The target is a DUF177 domain-containing protein from Saprospirales, possibly a single domain of it.

Target sequence: MKLRCAENSVRLRVSRSDLDRLDLEGRVQDRVGLPDGGSLVFALYLTEEAVDYQVHWRENTLSVGLPAAAGRSWIATDEVGLEERLPLPGGGALHLLVEKDFPCKHQPEVDRADTFTELAEKIQREE

Starting binder: SEVYAELGKLVEAAEKTGSVEEAEALSKEFIRILGLYLAEKNPKANLELQKAYKEFRRGEPSAKDFYEFMKATKEYYQAMDAAQ

Predicted complex (target, then binder):
């Protein structure tokens, strides 16, 4: 799973194996180990308790919660991703994107096999 | 299906409330229930529902608007199910 943060946005890109784990277990996460012995954890999970998207920062973990209805439907279809704007305390919004990962032209064939190549073709046709 | 009887109770409660906060809370429960049902039955229709609800909420709806949205939404999906 890949995390990008820029311009008050959080973007998660999931591989096929990430998506299968999210579907099976209701949660997928990844960890970045740091030289001082700490780590950054970022997670994507499904929740049946809410209709709103959730973003939490707690205990060095960035957790992104999808409403289970939206998340399961995204998993089950060819929908590329989910997008939301979450209001911030004091004004402005967090731009949240959760997307299926596309193949890169320079990507090794093994890594491309864990991407959504069929969605890349769909997007190219729509352009 | 028994889901539409439960949704019908939420629609009735939304009809009676003058509070936009209560109507919004009822609409969230409505979408949670219907969304979980549709995620199993018709995931593509559920994604369309979620987009429609998001756009509806951006219009800063009144308590009456929540009631009318919920009523129309229930009728639409109930009729769709009956046609299958």
């Amino acid at each position: 799973m890949k995390l990008r943060c820029a311009e008050n946005s959080v973007r998660l890109r999931v591989s096929r194996s990430d998506l299968d784990r999210l579907d099976l277990e209701g949660r997928v996460q990844d960890r970045v180990g740091l030289p001082d012995g700490g780590s950054l954890v970022f997670a994507l999970y499904l929740t049946e308790e809410a209709v709103d998207y959730q973003v939490h920062w707690r205990e060095n973990t960035l957790s992104v919660g999808l409403p289970a209805a939206a998340g399961r439907s995204w998993i089950a279809t060819d929908e590329v991703g989910l997008e939301e704007r979450l209001p911030l305390p004091g004004g402005g919004a967090l731009h949240l994107l959760v997307e299926k990962d596309f193949p890169c032209k320079h990507q090794p064939e093994v890594d491309r096999a864990d991407t959504f190549t069929e969605l890349a073709e769909k997007i190219q046709r729509e352009e | 299906s028994e889901v539409y009887a439960e949704l019908g109770k939420l629609v009735e409660a939304a009809e009676k409330t003058g509070s936009v906060e209560e109507a919004e809370a009822l609409s969230k429960e409505f979408i949670r229930i219907l969304g979980l049902y549709l995620a199993e039955k018709n995931p593509k229709a559920n994604l369309e529902l979620q987009k429609a609800y998001k756009e509806f909420r951006r219009g800063e709806p009144s308590a009456k608007d929540f009631y009318e949205f919920m009523k129309a939404t229930k009728e639409y999906y109930q009729a769709m199910d009956a046609a299958q």

All structures and binding outcomes here are computed predictions, not measurements.

## Step 1: positions 31 and 43

What does I31->F/P43->L do to the starting binder, our first reference? It underperforms badly in silico. Originally, I31 in helix 2 rests against the target's V51, and P43 in helix 3 against its S73 and A76. The variant has no reliable pose, perhaps because larger side chains crowd these sites, but neither edit can be singled out.

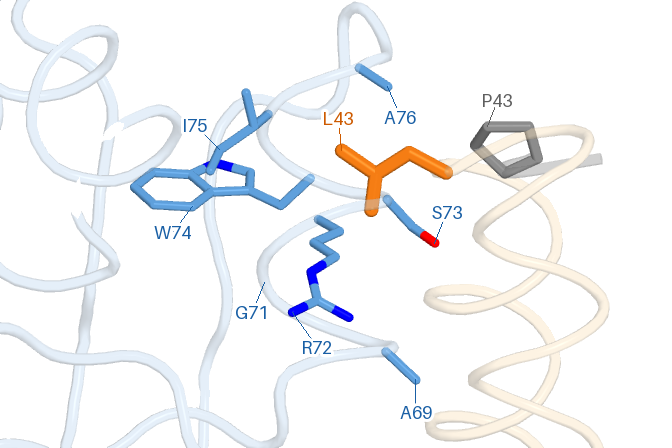
P43->L overlaid on the earlier pose near target A69 and G71 to A76, with the old side chain gray, the new one orange and target residues blue. Here and below, any dashes link polar atoms that lie close in one sampled model; some don't hold up in repeat predictions, and the text doesn't count them.

## Step 2: positions 39 and 50

How does A39->V/Q50->F fare? The pair is expected to help and becomes the reference. Q50 only grazes the target's A69, whereas F50 lies against V51, P67, A69 and A70, a nonpolar patch suited to an aromatic ring. V39 keeps alanine's contact with target A69 and adds R72. Better packing plausibly outweighs the hydrogen bond that binder R32 loses, though the two edits' shares are unknown.

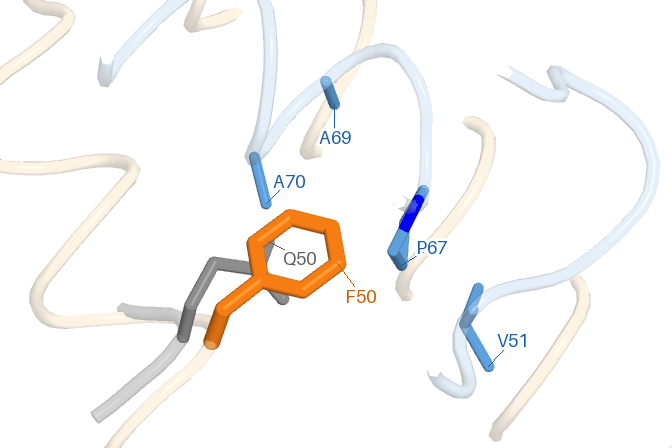
Q50->F with target V51, P67, A69 and A70.

## Step 3: positions 40 and 54

What about E40->K/K54->F? This variant outperforms the reference in silico and replaces it. K54 in helix 3 touches the target's E84, while F54 also reaches D52 and Y53. That broader contact may explain the gain. Position 40 has no lasting contact either way, but its charge reversal could matter near this acidic surface.

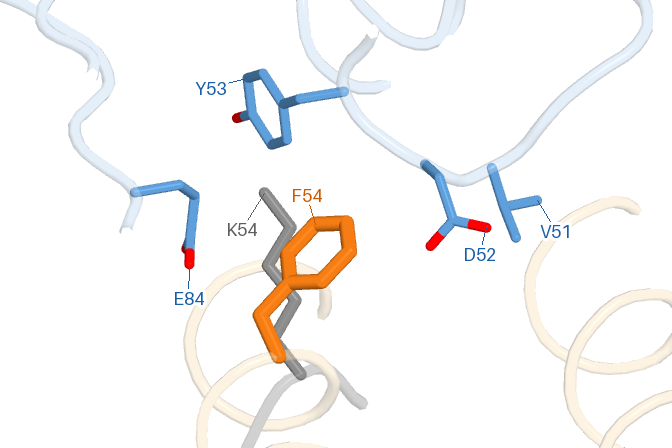
K54->F with target V51, D52, Y53 and E84.

## Step 4: positions 28 and 46

And if the edits are K28->R/N46->A? They are predicted to be very harmful. In the reference, K28 leans on the target's V51 and forms a salt bridge with D52, while N46 hydrogen-bonds to S73 and the backbone of A69. The variant cannot be placed with confidence. Alanine cannot make those side-chain hydrogen bonds, and arginine keeps the charge but changes the shape, so either may be responsible.

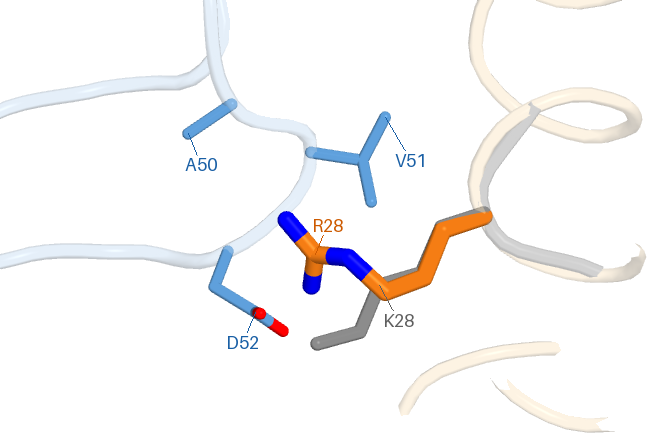
K28->R overlaid on the earlier pose, with target A50, V51 and D52.

## Step 5: position 54

What follows from F54->H? The edit is predicted to be helpful and is carried forward. Histidine keeps phenylalanine's packing against the target's Y53 and E84, gives up D52, and adds a hydrogen bond to the backbone of V51. A ring that can both pack and hydrogen-bond seems to suit this partly polar site.

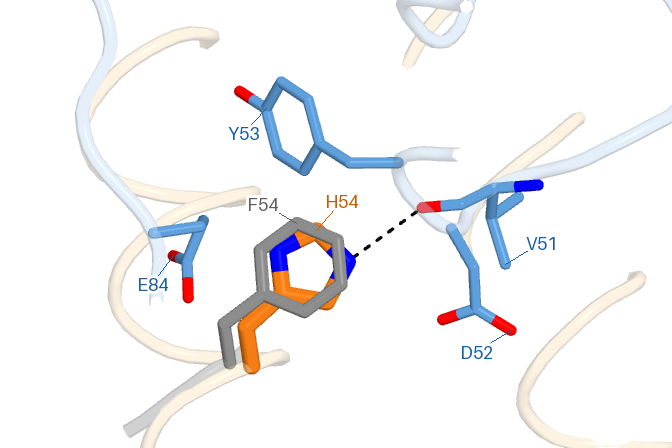
F54->H with target V51, D52, Y53 and E84.

## Step 6: position 36

Does L36->F in helix 2 make a difference? It is predicted to be harmless but no help, so the reference stands. Leucine and phenylalanine both merely brush the target's A69, and the added bulk finds no new surface to cover.

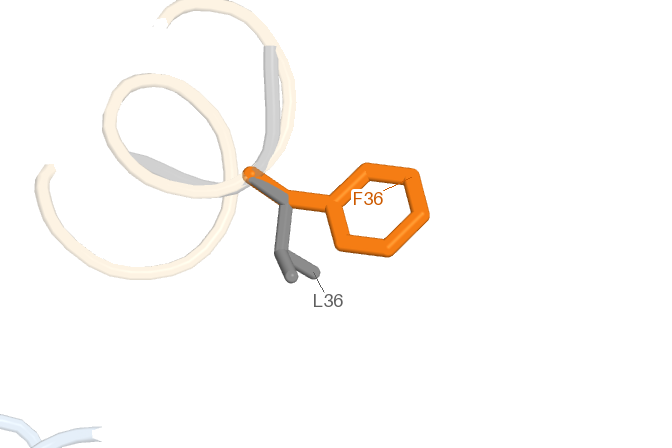
L36->F, with no target residue close enough to draw.

## Step 7: position 20

What does V20->P do? The variant performs about like the reference in silico and is not kept. Neither residue has steady contact with the target. Proline often disrupts helices, but it is probably tolerated here because it sits at the start of helix 2.

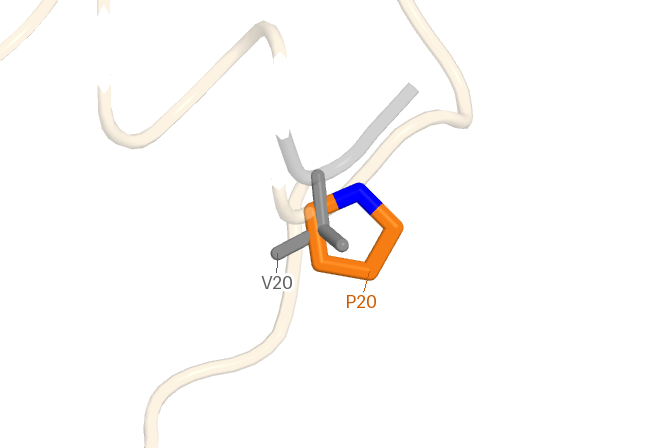
V20->P, with no target residue near enough to show.

## Step 8: positions 19 and 52

How about S19->D/A52->S? The pair is expected neither to help nor to hurt, and is left behind. Binder position 19 lies in a loop and 52 in helix 3. Neither engages the target consistently before or after, which likely explains the indifference.

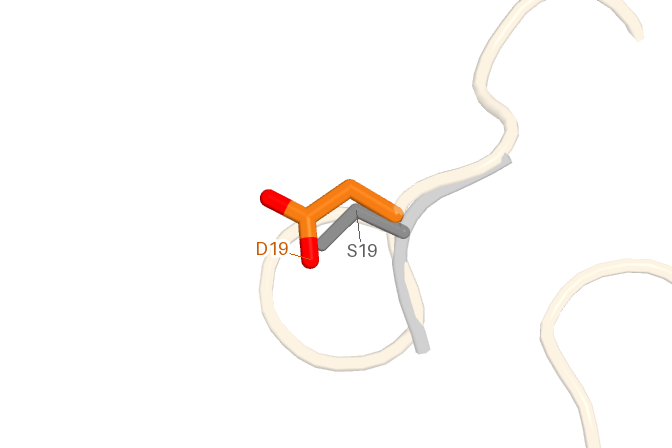
S19->D, with no target residue within drawing range.

## Step 9: position 47

What happens with L47->Q in helix 3? It is expected to hurt greatly. L47 nestles against the target's A70, S73, W74 and E79. Glutamine keeps S73 and E79 and hydrogen-bonds to T77, but leaves A70 and W74. Binder K51 also gains a salt bridge to E79, while P43 loses T77. The new polar contacts apparently cannot repay the lost hydrophobic packing.

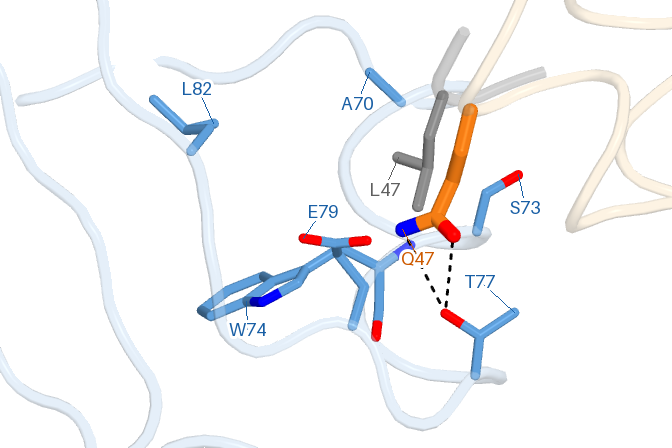
L47->Q with target A70, S73, W74, T77, E79 and L82.

## Step 10: positions 43 and 47

Where does P43->S/L47->I leave the design? It underperforms the reference in silico. Serine keeps proline's contact with target S73 but loses T77, and isoleucine keeps S73 and E79 but misses A70 and W74. Isoleucine is as nonpolar as leucine yet branches closer to the backbone, so shape may matter, though the serine could share the blame.

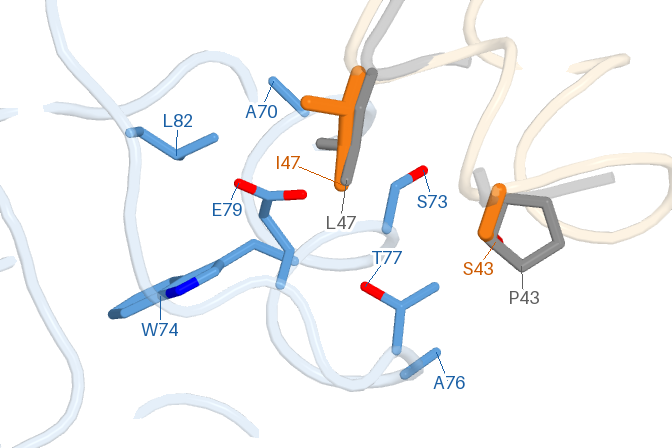
P43->S/L47->I with target A70, S73, W74, A76, T77, E79 and L82.

## Step 11: positions 28 and 54

What comes of K28->Y/H54->F? The combination is predicted to be severely harmful, and no dependable pose emerges. Tyrosine cannot form K28's salt bridge to target D52, and phenylalanine cannot form H54's hydrogen bond to V51. The variant differs from the step 3 design only by Y28, and that design does hold a pose, which points to position 28.

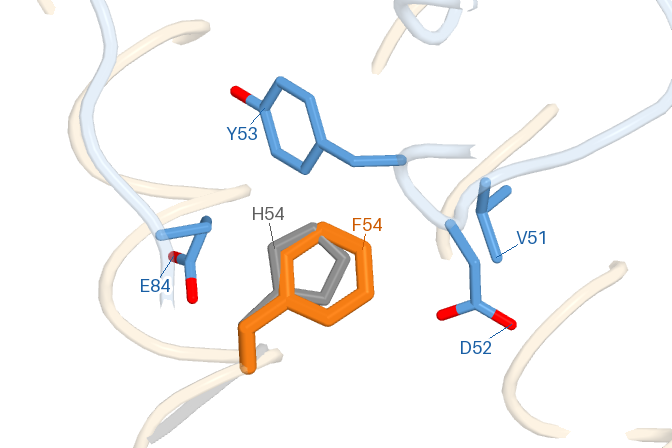
H54->F overlaid on the earlier pose, with target V51, D52, Y53 and E84.

## Step 12: position 50

How does F50->L compare? It underperforms by a wide margin in silico. Leucine still touches the target's P67 and A70 and picks up Y53, but it loses V51 and A69. Being nonpolar is apparently not enough, and the broad ring may be needed to span the patch.

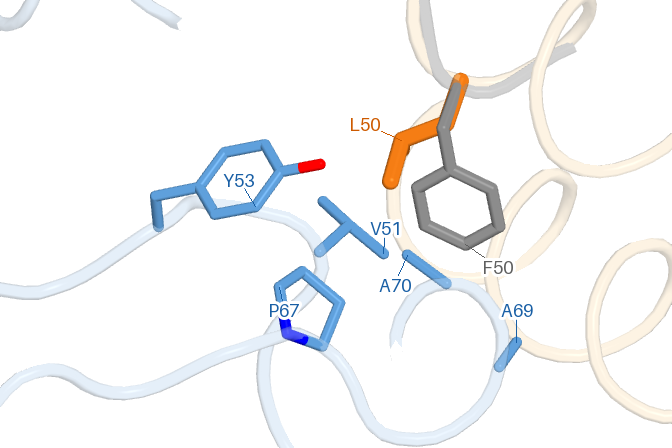
F50->L with target V51, Y53, P67, A69 and A70.

## Step 13: position 47

What is the effect of L47->H? The edit is expected to hurt a great deal. Of leucine's partners on the target, histidine keeps only E79, abandoning A70, S73 and W74, and binder P43 slips off T77. The polar ring that suits position 54 seems a poor match beside the target's tryptophan.

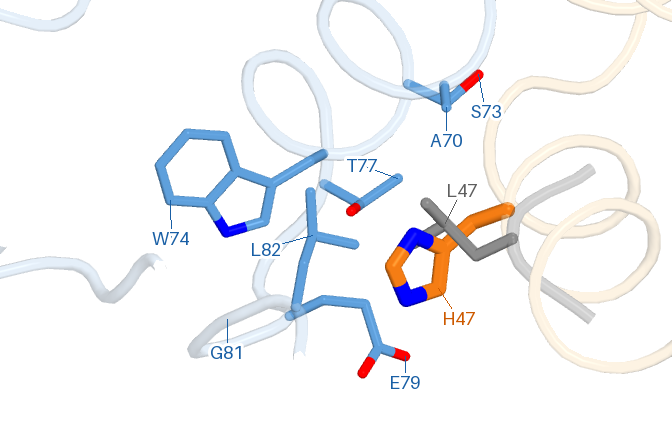
L47->H with target A70, S73, W74, T77, E79, G81 and L82.

## Step 14: positions 32 and 47

And R32->A/L47->E? This variant falls far below the reference in silico, with no trustworthy pose. R32 in helix 2 only skims the target's E48, E49 and V51, whereas L47 is well packed. Glutamate would bring a negative charge beside target E79, making it the likelier cause, although losing arginine near acidic residues may contribute.

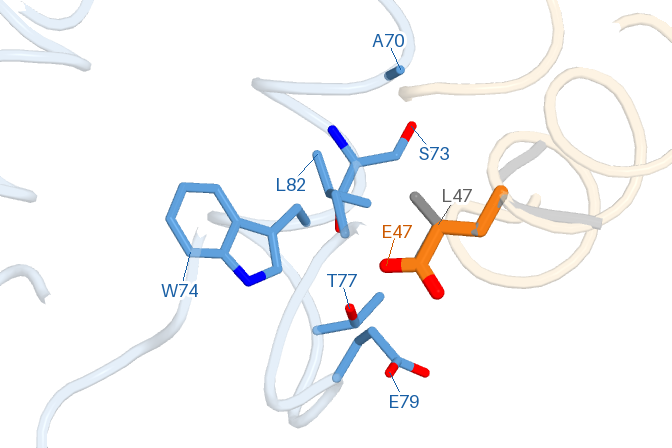
L47->E overlaid on the earlier pose, with target A70, S73, W74, T77, E79 and L82.

## Step 15: positions 47 and 57

What does L47->Y/R57->K bring? The pair is predicted to be very harmful. K57 preserves arginine's salt bridge to target D52. Tyrosine keeps W74 and E79, reaches L82 and hydrogen-bonds to the backbone of G81, but leaves A70 and S73. Binder P43 trades T77 for a hydrogen bond to S73, and K44 gains a salt bridge to E79. These additions may not replace leucine's fit, though the edits are not separated.

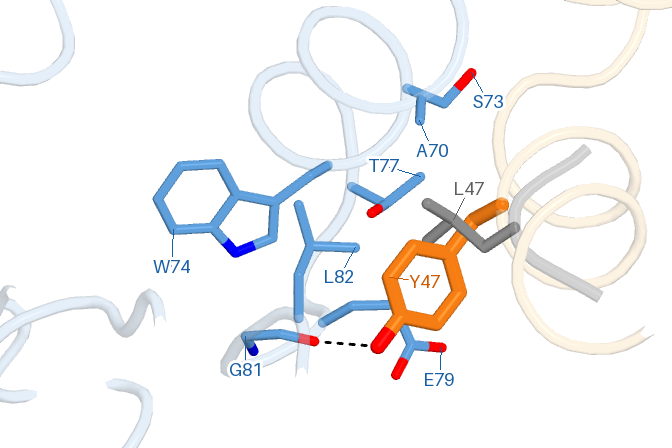
L47->Y with target A70, S73, W74, T77, E79, G81 and L82.

## Step 16: position 36

What does L36->Y change? It is predicted to be harmless, without a gain, and is not adopted. Where leucine hardly reaches target A69, tyrosine hydrogen-bonds to both the side chain and the backbone of E48. The contacts do not explain the tie, though exposed hydrogen bonds often do little more than replace bonds to water.

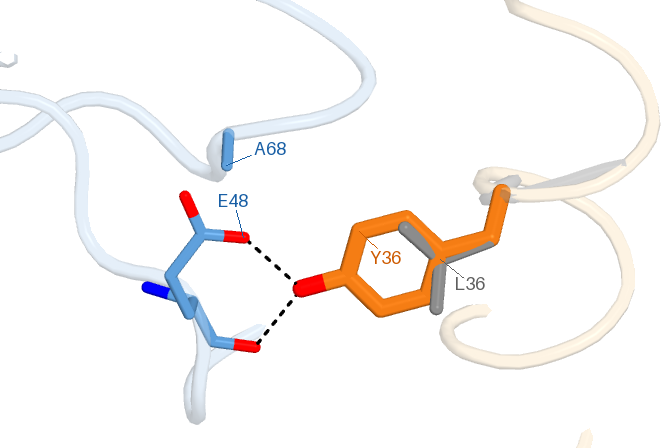
L36->Y with target E48 and A68.

## What the target wants

The best design is the one from step 5, carrying A39->V/E40->K/Q50->F/K54->H. It far outperforms the starting binder in silico, and its interface is modelled with confidence.

Final binder: SEVYAELGKLVEAAEKTGSVEEAEALSKEFIRILGLYLVKKNPKANLELFKAYHEFRRGEPSAKDFYEFMKATKEYYQAMDAAQ

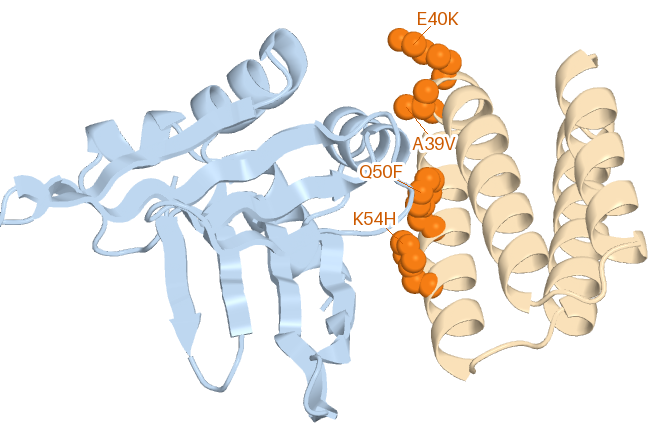
The final complex, with the target pale blue, the binder pale orange and the side chains that differ from the start as orange spheres.

The predictions favor a closely fitted nonpolar center on the binder's helix 3: leucine at 47 against the target's A70 and W74, and phenylalanine at 50 across V51, P67, A69 and A70. At 54 they favor histidine, which packs on Y53 and E84 while hydrogen-bonding to the V51 backbone.

Around that center, the model pairs binder K28 and R57 with target D52, and R58 with E84. Binder N46 hydrogen-bonds to A69 and S73, while I31 and P43 add compact packing. These are sensible to keep, though none is tested by a lone edit against the reference.

The predictions argue against polar or differently shaped residues at 47, leucine at 50 and tyrosine at 28. Positions 19, 20, 36 and 52 tolerate the edits tried but offer no gain, and extra hydrogen bonds are not expected to make up for lost packing at the center.